Side-chain changes in an antibody Fv against a DUF465 protein

Target, a DUF465 domain-containing protein from Rhodobacterales: MSHVPHELADEFPHAGPALHELRQTNTHAARLMDEYHEINRTLHRVETNVEPMCDVEALRLRKMRMTLKDEIARLLRDHAPA

Starting Fv: VH: QVQLVQSGAEVKKPGSSVKVSCKASGGSFSNYAISWVRQAPGQGLEWMGGIIPKFDAINYAQKFQGRVTITADESTSTAYMELSSLRSEDTAVYYCARRGFLERPKLNEVWGKGTTVTVSS VL: QSVLTQPPSVSAAPGQKVTISCSGSSSNMEGKYVSWYQQLPGTAPKLLIYDNNNRASGIPDRFSGSKSGTSATLGITGLQTGDEADYYCGTGESILTLTSVFGGGTKLTVL

In silico complex, binder last:
């Protein structure tokens, strides 16, 4: 049984209901979350030696994941109930 | 306000290479994806590849793998597409397009006017 | 031929409505986002619709998009002679690419 680190639930503890609601009501947010998930699964395969990748490419993917996380965080803040 | 200015028309012989430039004016280059799309006379749109300059992340259409090279220079806000081993079938208008990949509510997709490349013997 | 299938041509009179279809396989359409482009004669393509049904900036509301299952539709009401153009659907968009899969295109003639 393996844990995939850096899932959005891990990165935003206590924000599960808000992430779910944001995904259901904002198509752009849903797309960003899907792309985050895809990159994160790729990095997990690399970091568990299932898929080869050079260090430069892996660093590029980690920067992209960070950029997506920051934008998702911004969308969560903007989603907050009035 | 942002315009994509492409290099001028080219006439090339078979077997040679062409390098087309695409410069963004009036705007920032950060957080953008750049795509190259061509259109042969009387034909539809065909994606060739793209780049995100911030990450140096590059993707090519399988059809062009090995013949196309896409690069970008963030300091000049210019992307380049080079196609080698030209054939008459490569005669087309070559477009660049740019879009912010994080800015959906403010989506601003901009296309260059195209660069005509004619390959003839 | 094209991964996304469009009718080769459609026509209608000024003031009327047309629809342009775009269909593909489940792998190209299910859970995917569709864009629509207008290409006026002698010009570059212009984005009309993104994310299935959102109008791009400056596009009048007589242009609309919808998607159901493996099919997407561009609707144009109040046709004008200036709407005479080629129209393309597209998919395959990701953070790494813009639209990377295009339909074969539809020529709209306004009679």
């Amino acid at each position: 049984m393996s844990h995939v680190p850096h899932e959005l639930a891990d990165e935003f503890p206590h924000a599960g209901p808000a992430l779910h609601e944001l995904r259901q009501t904002n198509t752009h947010a849903a797309r960003l979350m899907d792309e985050y998930h895809e990159i994160n699964r790729t990095l997990h395969r690399v970091e568990t030696n299932v898929e080869p990748m050079c260090d430069v490419e892996a660093l590029r993917l980690r920067k992209m994941r960070m950029t997506l996380k920051d934008e998702i965080a911004r969308l969560l803040r903007d989603h907050a109930p009035a | 306000q942002v315009q994509l200015v492409q290099s001028g028309a080219e006439v090339k012989k078979p077997g040679s290479s062409v390098k087309v430039s695409c410069k963004a004016s009036g705007g920032s280059f950060s957080n953008y994806a750049i795509s190259w799309v061509r259109q042969a006379p009387g034909q539809g749109l065909e994606w060739m590849g793209g780049i995100i300059p911030k990450f140096d992340a590059i993707n090519y259409a399988q059809k062009f793998q090995g013949r196309v090279t896409i690069t970008a220079d963030e300091s000049t806000s210019t992307a380049y597409m080079e196609l080698s081993s030209l054939r008459s079938e490569d005669t087309a208008v070559y477009y660049c397009a740019r879009r912010g990949f994080l800015e959906r509510p403010k989506l601003n997709e901009v296309w260059g006017k195209g660069t005509t490349v004619t390959v003839s013997s | 031929q094209s991964v996304l299938t469009q009718p080769p041509s459609v026509s209608a009179a000024p003031g009327q409505k047309v629809t342009i279809s775009c269909s593909g396989s489940s792998s190209n359409m299910e859970g995917k986002y569709v864009s629509w482009y207008q290409q006026l004669p002698g010009t570059a393509p212009k984005l009309l619709i993104y994310d299935n049904n959102n109008r791009a900036s400056g596009i009048p509301d007589r242009f609309s998009g919808s998607k159901s299952g493996t099919s997407a539709t561009l609707g144009i009401t109040g046709l004008q002679t200036g709407d005479e153009a080629d129209y393309y659907c597209g998919t395959g968009e990701s953070i790494l690419t813009l639209t990377s899969v295009f339909g074969g295109g539809t020529k709209l003639t306004v009679l």

Binder residues are marked HC (heavy chain) or LC (light chain), and unmarked residues belong to the target. Numbering is sequential along each chain. All structures and effects on binding were computational judgments from predicted interfaces, not measurements.

The site was helical, with charged residues surrounding nonpolar ones. HC Phe55 in CDR-H2 lay against Arg60, Lys63, Met64 and Thr67, while HC Leu102 in CDR-H3 met His28, Thr67 and Glu71. LC Tyr33 in CDR-L1 rested on Thr27 and Arg31. In CDR-L3, LC Ile95 touched Glu35 and Leu68, and LC Leu96 touched Met64. Each candidate was built from, and compared with, the best design so far, called the working design.

1. The first candidate combined HC p.Ala57Arg in CDR-H2 with LC p.Ile95Leu. The alanine had only grazed Arg60 and Met64, and the isoleucine had sat against Glu35 and Leu68. Predicted affinity increased, and both changes entered the working design. HC Arg57 formed a salt bridge with Glu57 and leaned on Met64, while LC Leu95 kept its predecessor's partners and added a backbone hydrogen bond to Glu35. LC Tyr33 also left Thr27 and hydrogen-bonded to Asp34. Arginine's long stem and charged tip plausibly suited a methionine beside an acid, but this candidate could not apportion the credit.

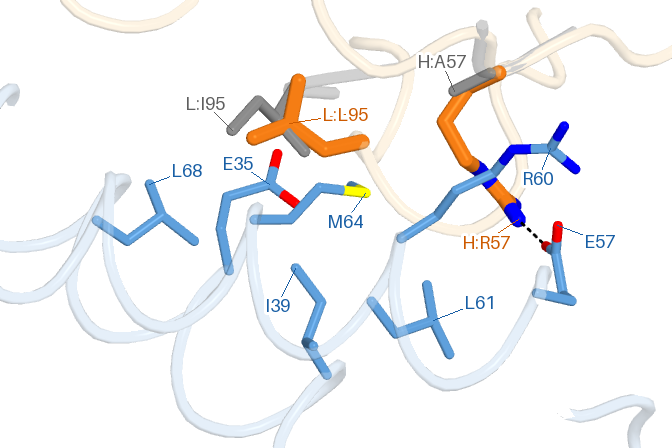
HC p.Ala57Arg and LC p.Ile95Leu near target Glu35, Glu57, Met64 and Leu68, with old side chains gray, new ones orange and target residues blue. Here and below, any dashes link polar atoms that lie close in one sampled model; the text follows the consensus of the predictions, so the two can differ.

2. HC p.Phe55Leu was paired with LC p.Leu95Asn. The phenylalanine had covered Lys63, Met64 and Thr67, and the leucine had contacted Glu35 and Leu68. Predicted affinity decreased sharply. The complex could not be modelled reliably, so no new contacts could be read. Shrinking one nonpolar side chain and making another polar may have cost too much packing, though either could have dominated.

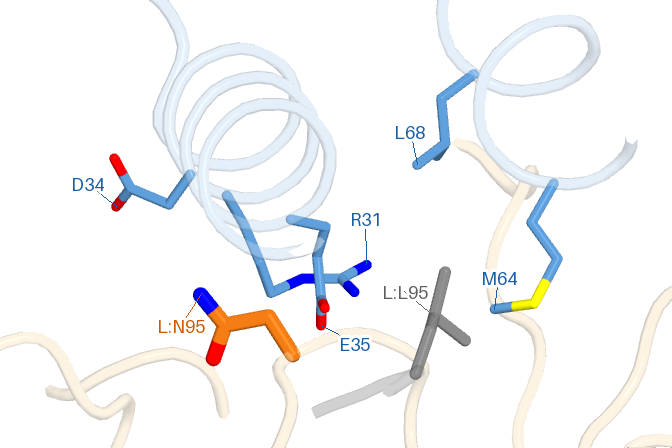
LC p.Leu95Asn, laid onto the earlier design's pose, near target Glu35, Met64 and Leu68.

3. HC p.Phe55Met replaced the ring that spanned Lys63, Met64 and Thr67. The result was a decrease in predicted affinity. Methionine still reached Met64 and Thr67 but lost Lys63. A flexible chain probably covered this stretch of helix less well than a broad, rigid ring.

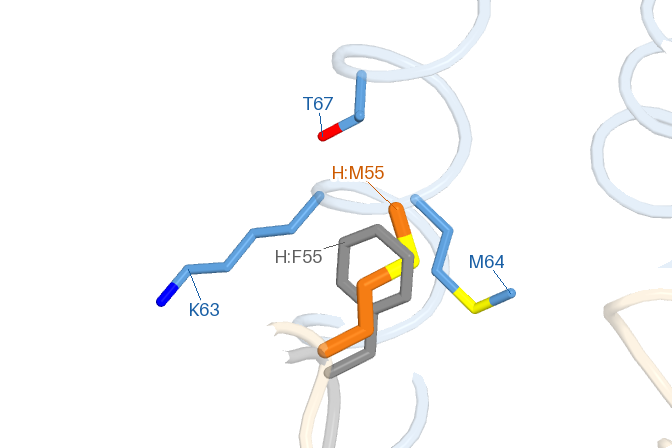
HC p.Phe55Met beside target Lys63, Met64 and Thr67.

4. HC p.Leu102Ala shortened a residue that had rested on Thr67 and Glu71 and hydrogen-bonded to His28 through its backbone. Predicted affinity fell. Alanine merely brushed His28, Leu32 and Glu71, suggesting that a methyl group was too short to fill the space.

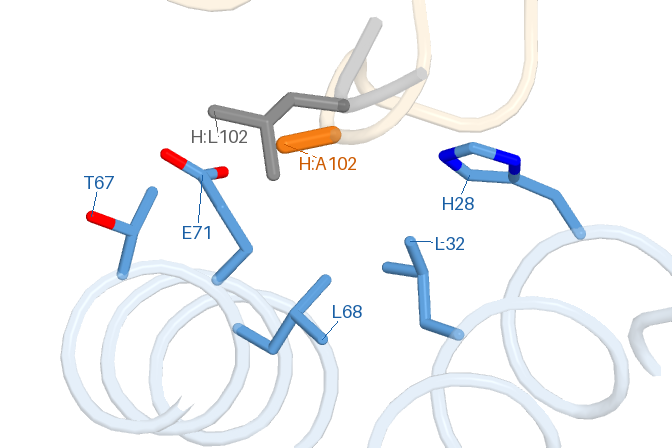
HC p.Leu102Ala among target His28, Leu32, Thr67 and Glu71.

5. This candidate joined HC p.Lys54Trp in CDR-H2 to LC p.Leu95Asn. The lysine had lightly touched Lys63 and Thr67, while the leucine had engaged Glu35 and Leu68. A large decrease in predicted affinity followed, with no trustworthy placement of the binder. Both candidates carrying LC Asn95 had now fared this way, casting suspicion on a polar amide beside Leu68. It was never tested alone, however, and the bulky tryptophan may have contributed.

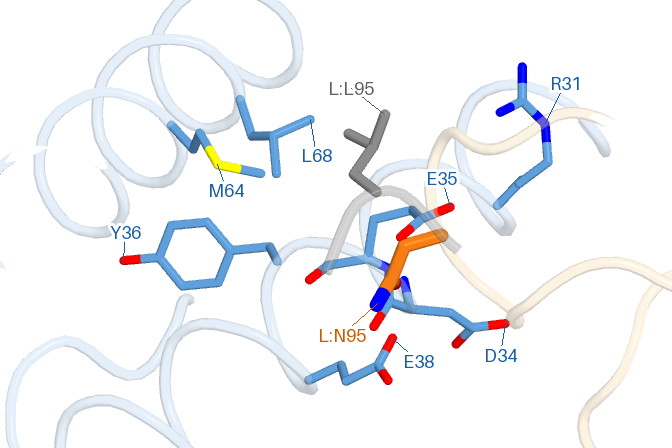
LC p.Leu95Asn, overlaid on the earlier design's pose, with target Glu35, Glu38, Met64 and Leu68.

6. HC p.Arg57Gln neutralized the residue that bridged to Glu57 and lay along Met64. Predicted affinity decreased. Glutamine kept the Met64 contact but could not form the salt bridge, and the neighbouring bridge from HC Asp56 to Arg60 also disappeared. Despite new backbone hydrogen bonds elsewhere, the loss suggested that arginine's charge mattered in its own right.

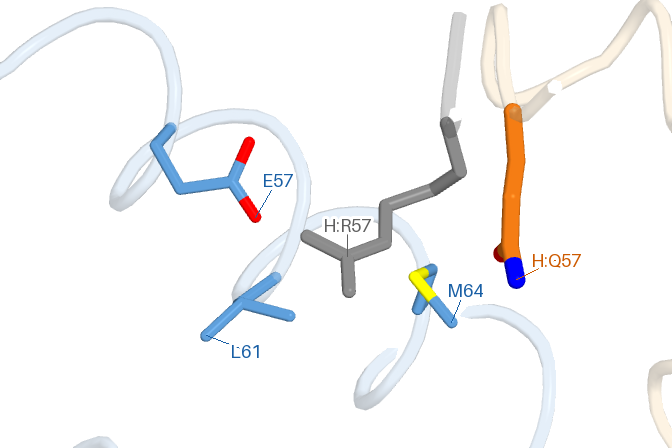
HC p.Arg57Gln near target Glu57, Leu61 and Met64.

7. LC p.Glu93Pro altered a CDR-L3 residue that had only skimmed Glu35. Predicted affinity increased greatly, and the change joined the working design. Proline touched Glu35 just as lightly. Elsewhere, HC Arg57 settled against Arg60, LC Tyr33 reached Ala30, and HC Arg99 came close to the similarly charged Arg31. These contacts did not readily explain so large a gain. Proline may have steadied the loop, or removing an acid may have eased repulsion from Glu35.

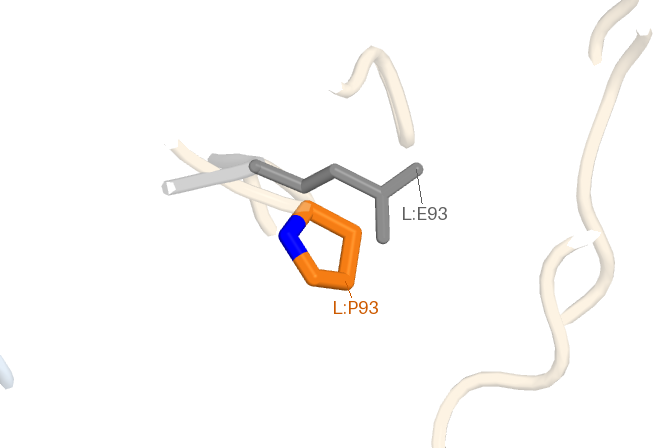
LC p.Glu93Pro, with no target residue close enough to be drawn.

8. HC p.Leu102Arg came with LC p.Tyr33Ile. The leucine had contacted Thr67 and Glu71, and the tyrosine had covered Ala30, Arg31 and Asp34, hydrogen-bonding to the last. Predicted affinity dropped steeply, and the model offered no dependable arrangement of the complex. Isoleucine lacked tyrosine's ring and hydroxyl, and arginine may have fitted poorly despite the nearby Glu71, but their effects could not be separated.

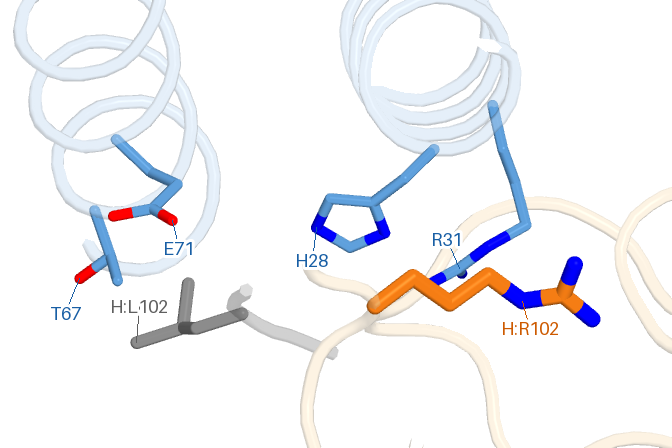
HC p.Leu102Arg, placed on the earlier design's pose, near target His28, Arg31, Thr67 and Glu71.

9. HC p.Leu102Pro changed the same leucine, which sat against Thr67 and Glu71. This lowered predicted affinity. Proline kept both partners, and HC Phe101 even gained Met64, so the contacts alone did not account for the decrease. Like alanine, proline has less reach than leucine, and it may also have strained the loop.

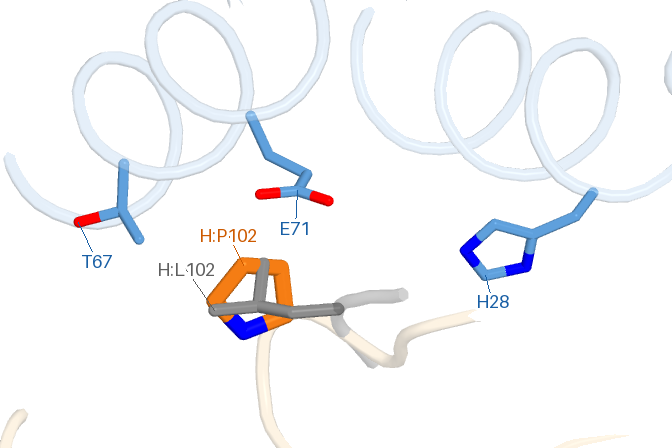
HC p.Leu102Pro with target His28, Thr67 and Glu71.

10. HC p.Asn31Gly removed a CDR-H1 side chain that had no consistent contact with the target. Predicted affinity was essentially unchanged, and the working design was kept. Glycine made no lasting contact either, as expected for a position outside the interface.

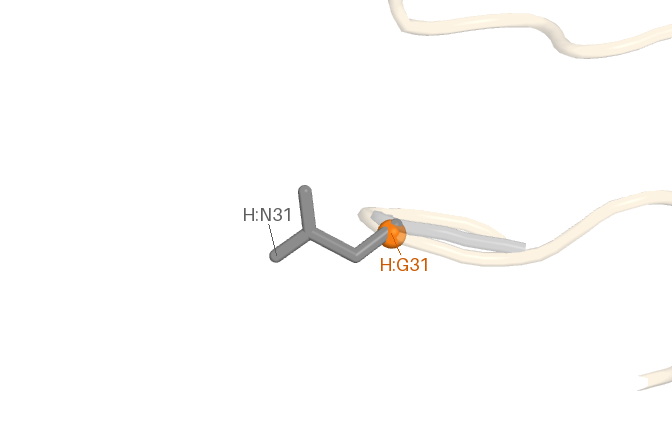
HC p.Asn31Gly, with no target residue near enough to show.

11. LC p.Asn54Ser shortened a CDR-L2 residue that had hydrogen-bonded to Thr27. Predicted affinity held about level, and the change was not adopted. Serine lost the bond and found no stable substitute. A hydrogen bond at the rim may be worth little when water can satisfy the same groups.

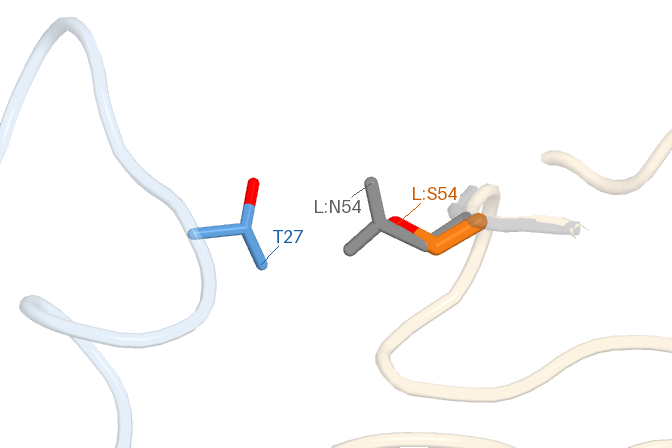
LC p.Asn54Ser beside target Thr27.

12. HC p.Lys54Asn and HC p.Phe55Gly changed adjacent residues. The lysine had grazed Thr67, and the phenylalanine had spanned Lys63, Met64 and Thr67. The pair decreased predicted affinity. HC Asn54 made a backbone hydrogen bond to Arg60, which HC Gly55 scarcely reached, and HC Arg57 lost its packing against Arg60 and Met64. New contacts, including a salt bridge from HC Arg104 to Glu71, evidently did not compensate. Losing the ring was a likely cause, consistent with the methionine result, but was not isolated here.

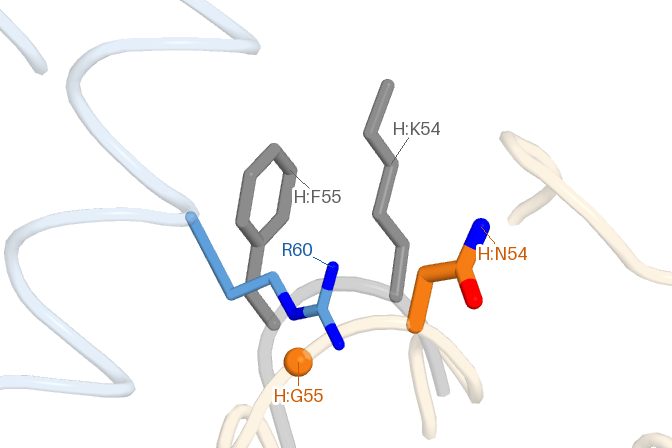
HC p.Lys54Asn and HC p.Phe55Gly near target Arg60, with the old binder laid onto the new pose.

13. LC p.Leu95Tyr enlarged the residue that met Leu68 and made a backbone hydrogen bond to Glu35. Predicted affinity went down. Tyrosine preserved those interactions, reached Ile39 and Met64, and hydrogen-bonded to Thr67, so lost contacts were not the explanation. The ring may have crowded the space between the helices or carried its hydroxyl into a poorly suited spot.

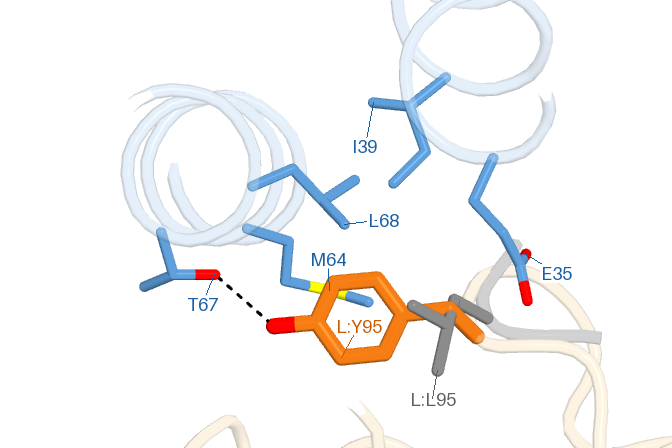
LC p.Leu95Tyr among target Glu35, Ile39, Met64, Thr67 and Leu68.

14. HC p.Phe101Gln in CDR-H3 accompanied LC p.Tyr33Asn. The phenylalanine had brushed His28, Arg31 and Leu32, while the tyrosine had lain over Ala30 and Arg31 and hydrogen-bonded to Asp34. There was a large decrease in predicted affinity. HC Gln101 made a backbone hydrogen bond to Arg31, but LC Asn33 had no persistent contact. LC Asp51 lost its salt bridge to Arg31, and HC Leu102 lost Glu71. As in candidate 8, losing the tyrosine looked costly, although a second change again clouded the inference.

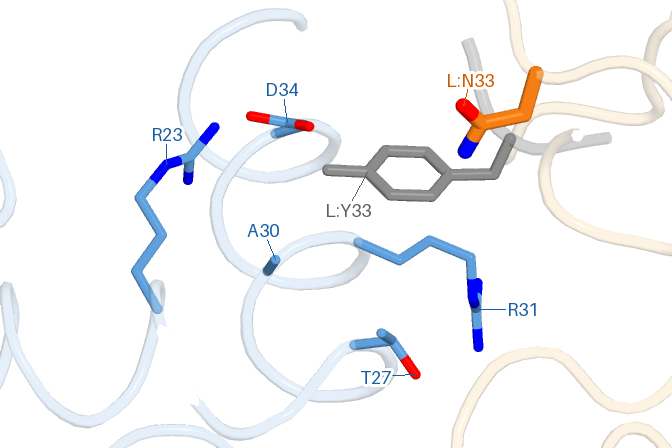
LC p.Tyr33Asn near target Thr27, Ala30, Arg31 and Asp34.

15. LC p.Ser94Pro replaced a CDR-L3 serine in light contact with Glu35 and Glu38. Predicted affinity decreased markedly. Proline still skimmed Glu35, but HC Arg57 slipped from Arg60 and Leu61, and LC Tyr33 from Ala30. A second consecutive proline may have distorted the loop and shifted the whole binder.

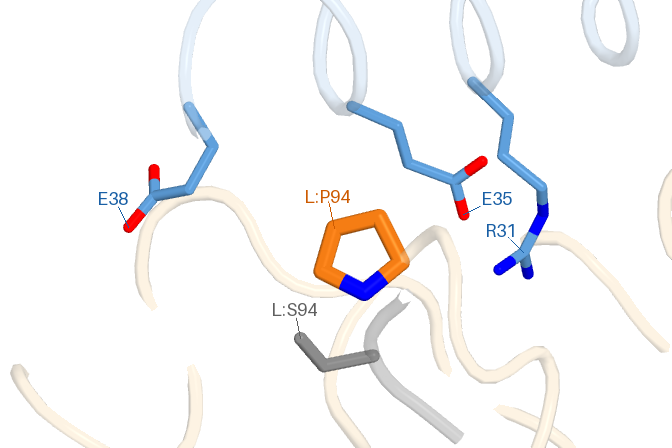
LC p.Ser94Pro near target Arg31, Glu35 and Glu38.

Candidate 7 was the best overall, carrying HC p.Ala57Arg, LC p.Ile95Leu and LC p.Glu93Pro. Its predicted affinity was far above that of the starting design, and its interface was modelled with confidence.

Final Fv: VH: QVQLVQSGAEVKKPGSSVKVSCKASGGSFSNYAISWVRQAPGQGLEWMGGIIPKFDRINYAQKFQGRVTITADESTSTAYMELSSLRSEDTAVYYCARRGFLERPKLNEVWGKGTTVTVSS VL: QSVLTQPPSVSAAPGQKVTISCSGSSSNMEGKYVSWYQQLPGTAPKLLIYDNNNRASGIPDRFSGSKSGTSATLGITGLQTGDEADYYCGTGPSLLTLTSVFGGGTKLTVL

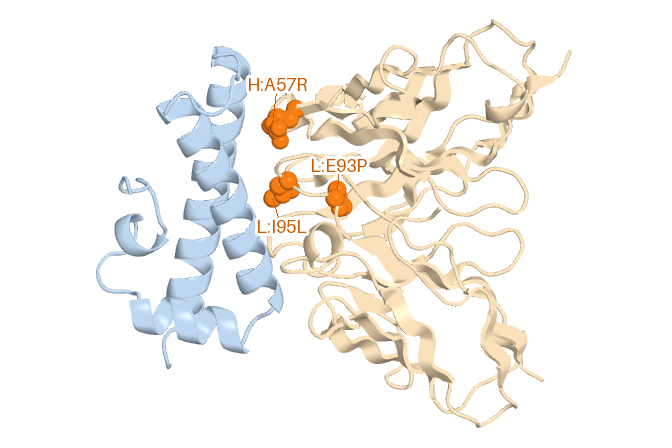
The final complex, with the target pale blue, the binder pale orange and side chains that differ from the start as orange spheres.

For this target, the predictions favored nonpolar packing flanked by matched charges. They preferred an aromatic ring at HC position 55 over Lys63, Met64 and Thr67, leucine at HC position 102 against Thr67 and Glu71, and leucine at LC position 95 beside Glu35 and Leu68. LC Leu96 extended this surface to Glu38, Ile39, Thr42 and Leu61, though it was never varied. A long, positive side chain at HC position 57 suited Glu57, alongside salt bridges from HC Asp56 to Arg60 and LC Asp51 to Arg31. Proline was strongly favored over glutamate at LC position 93. Tyrosine at LC position 33, facing Ala30, Arg31 and Asp34, appeared worth keeping, on evidence from paired changes only.

The predictions disfavored smaller or more flexible residues at HC position 55, shorter ones at HC position 102, a neutral amide at HC position 57, proline at LC position 94, and tyrosine or, less certainly, asparagine at LC position 95. HC Asn31 and LC Asn54 tolerated the substitutions tried, and added contacts alone did not ensure higher predicted affinity.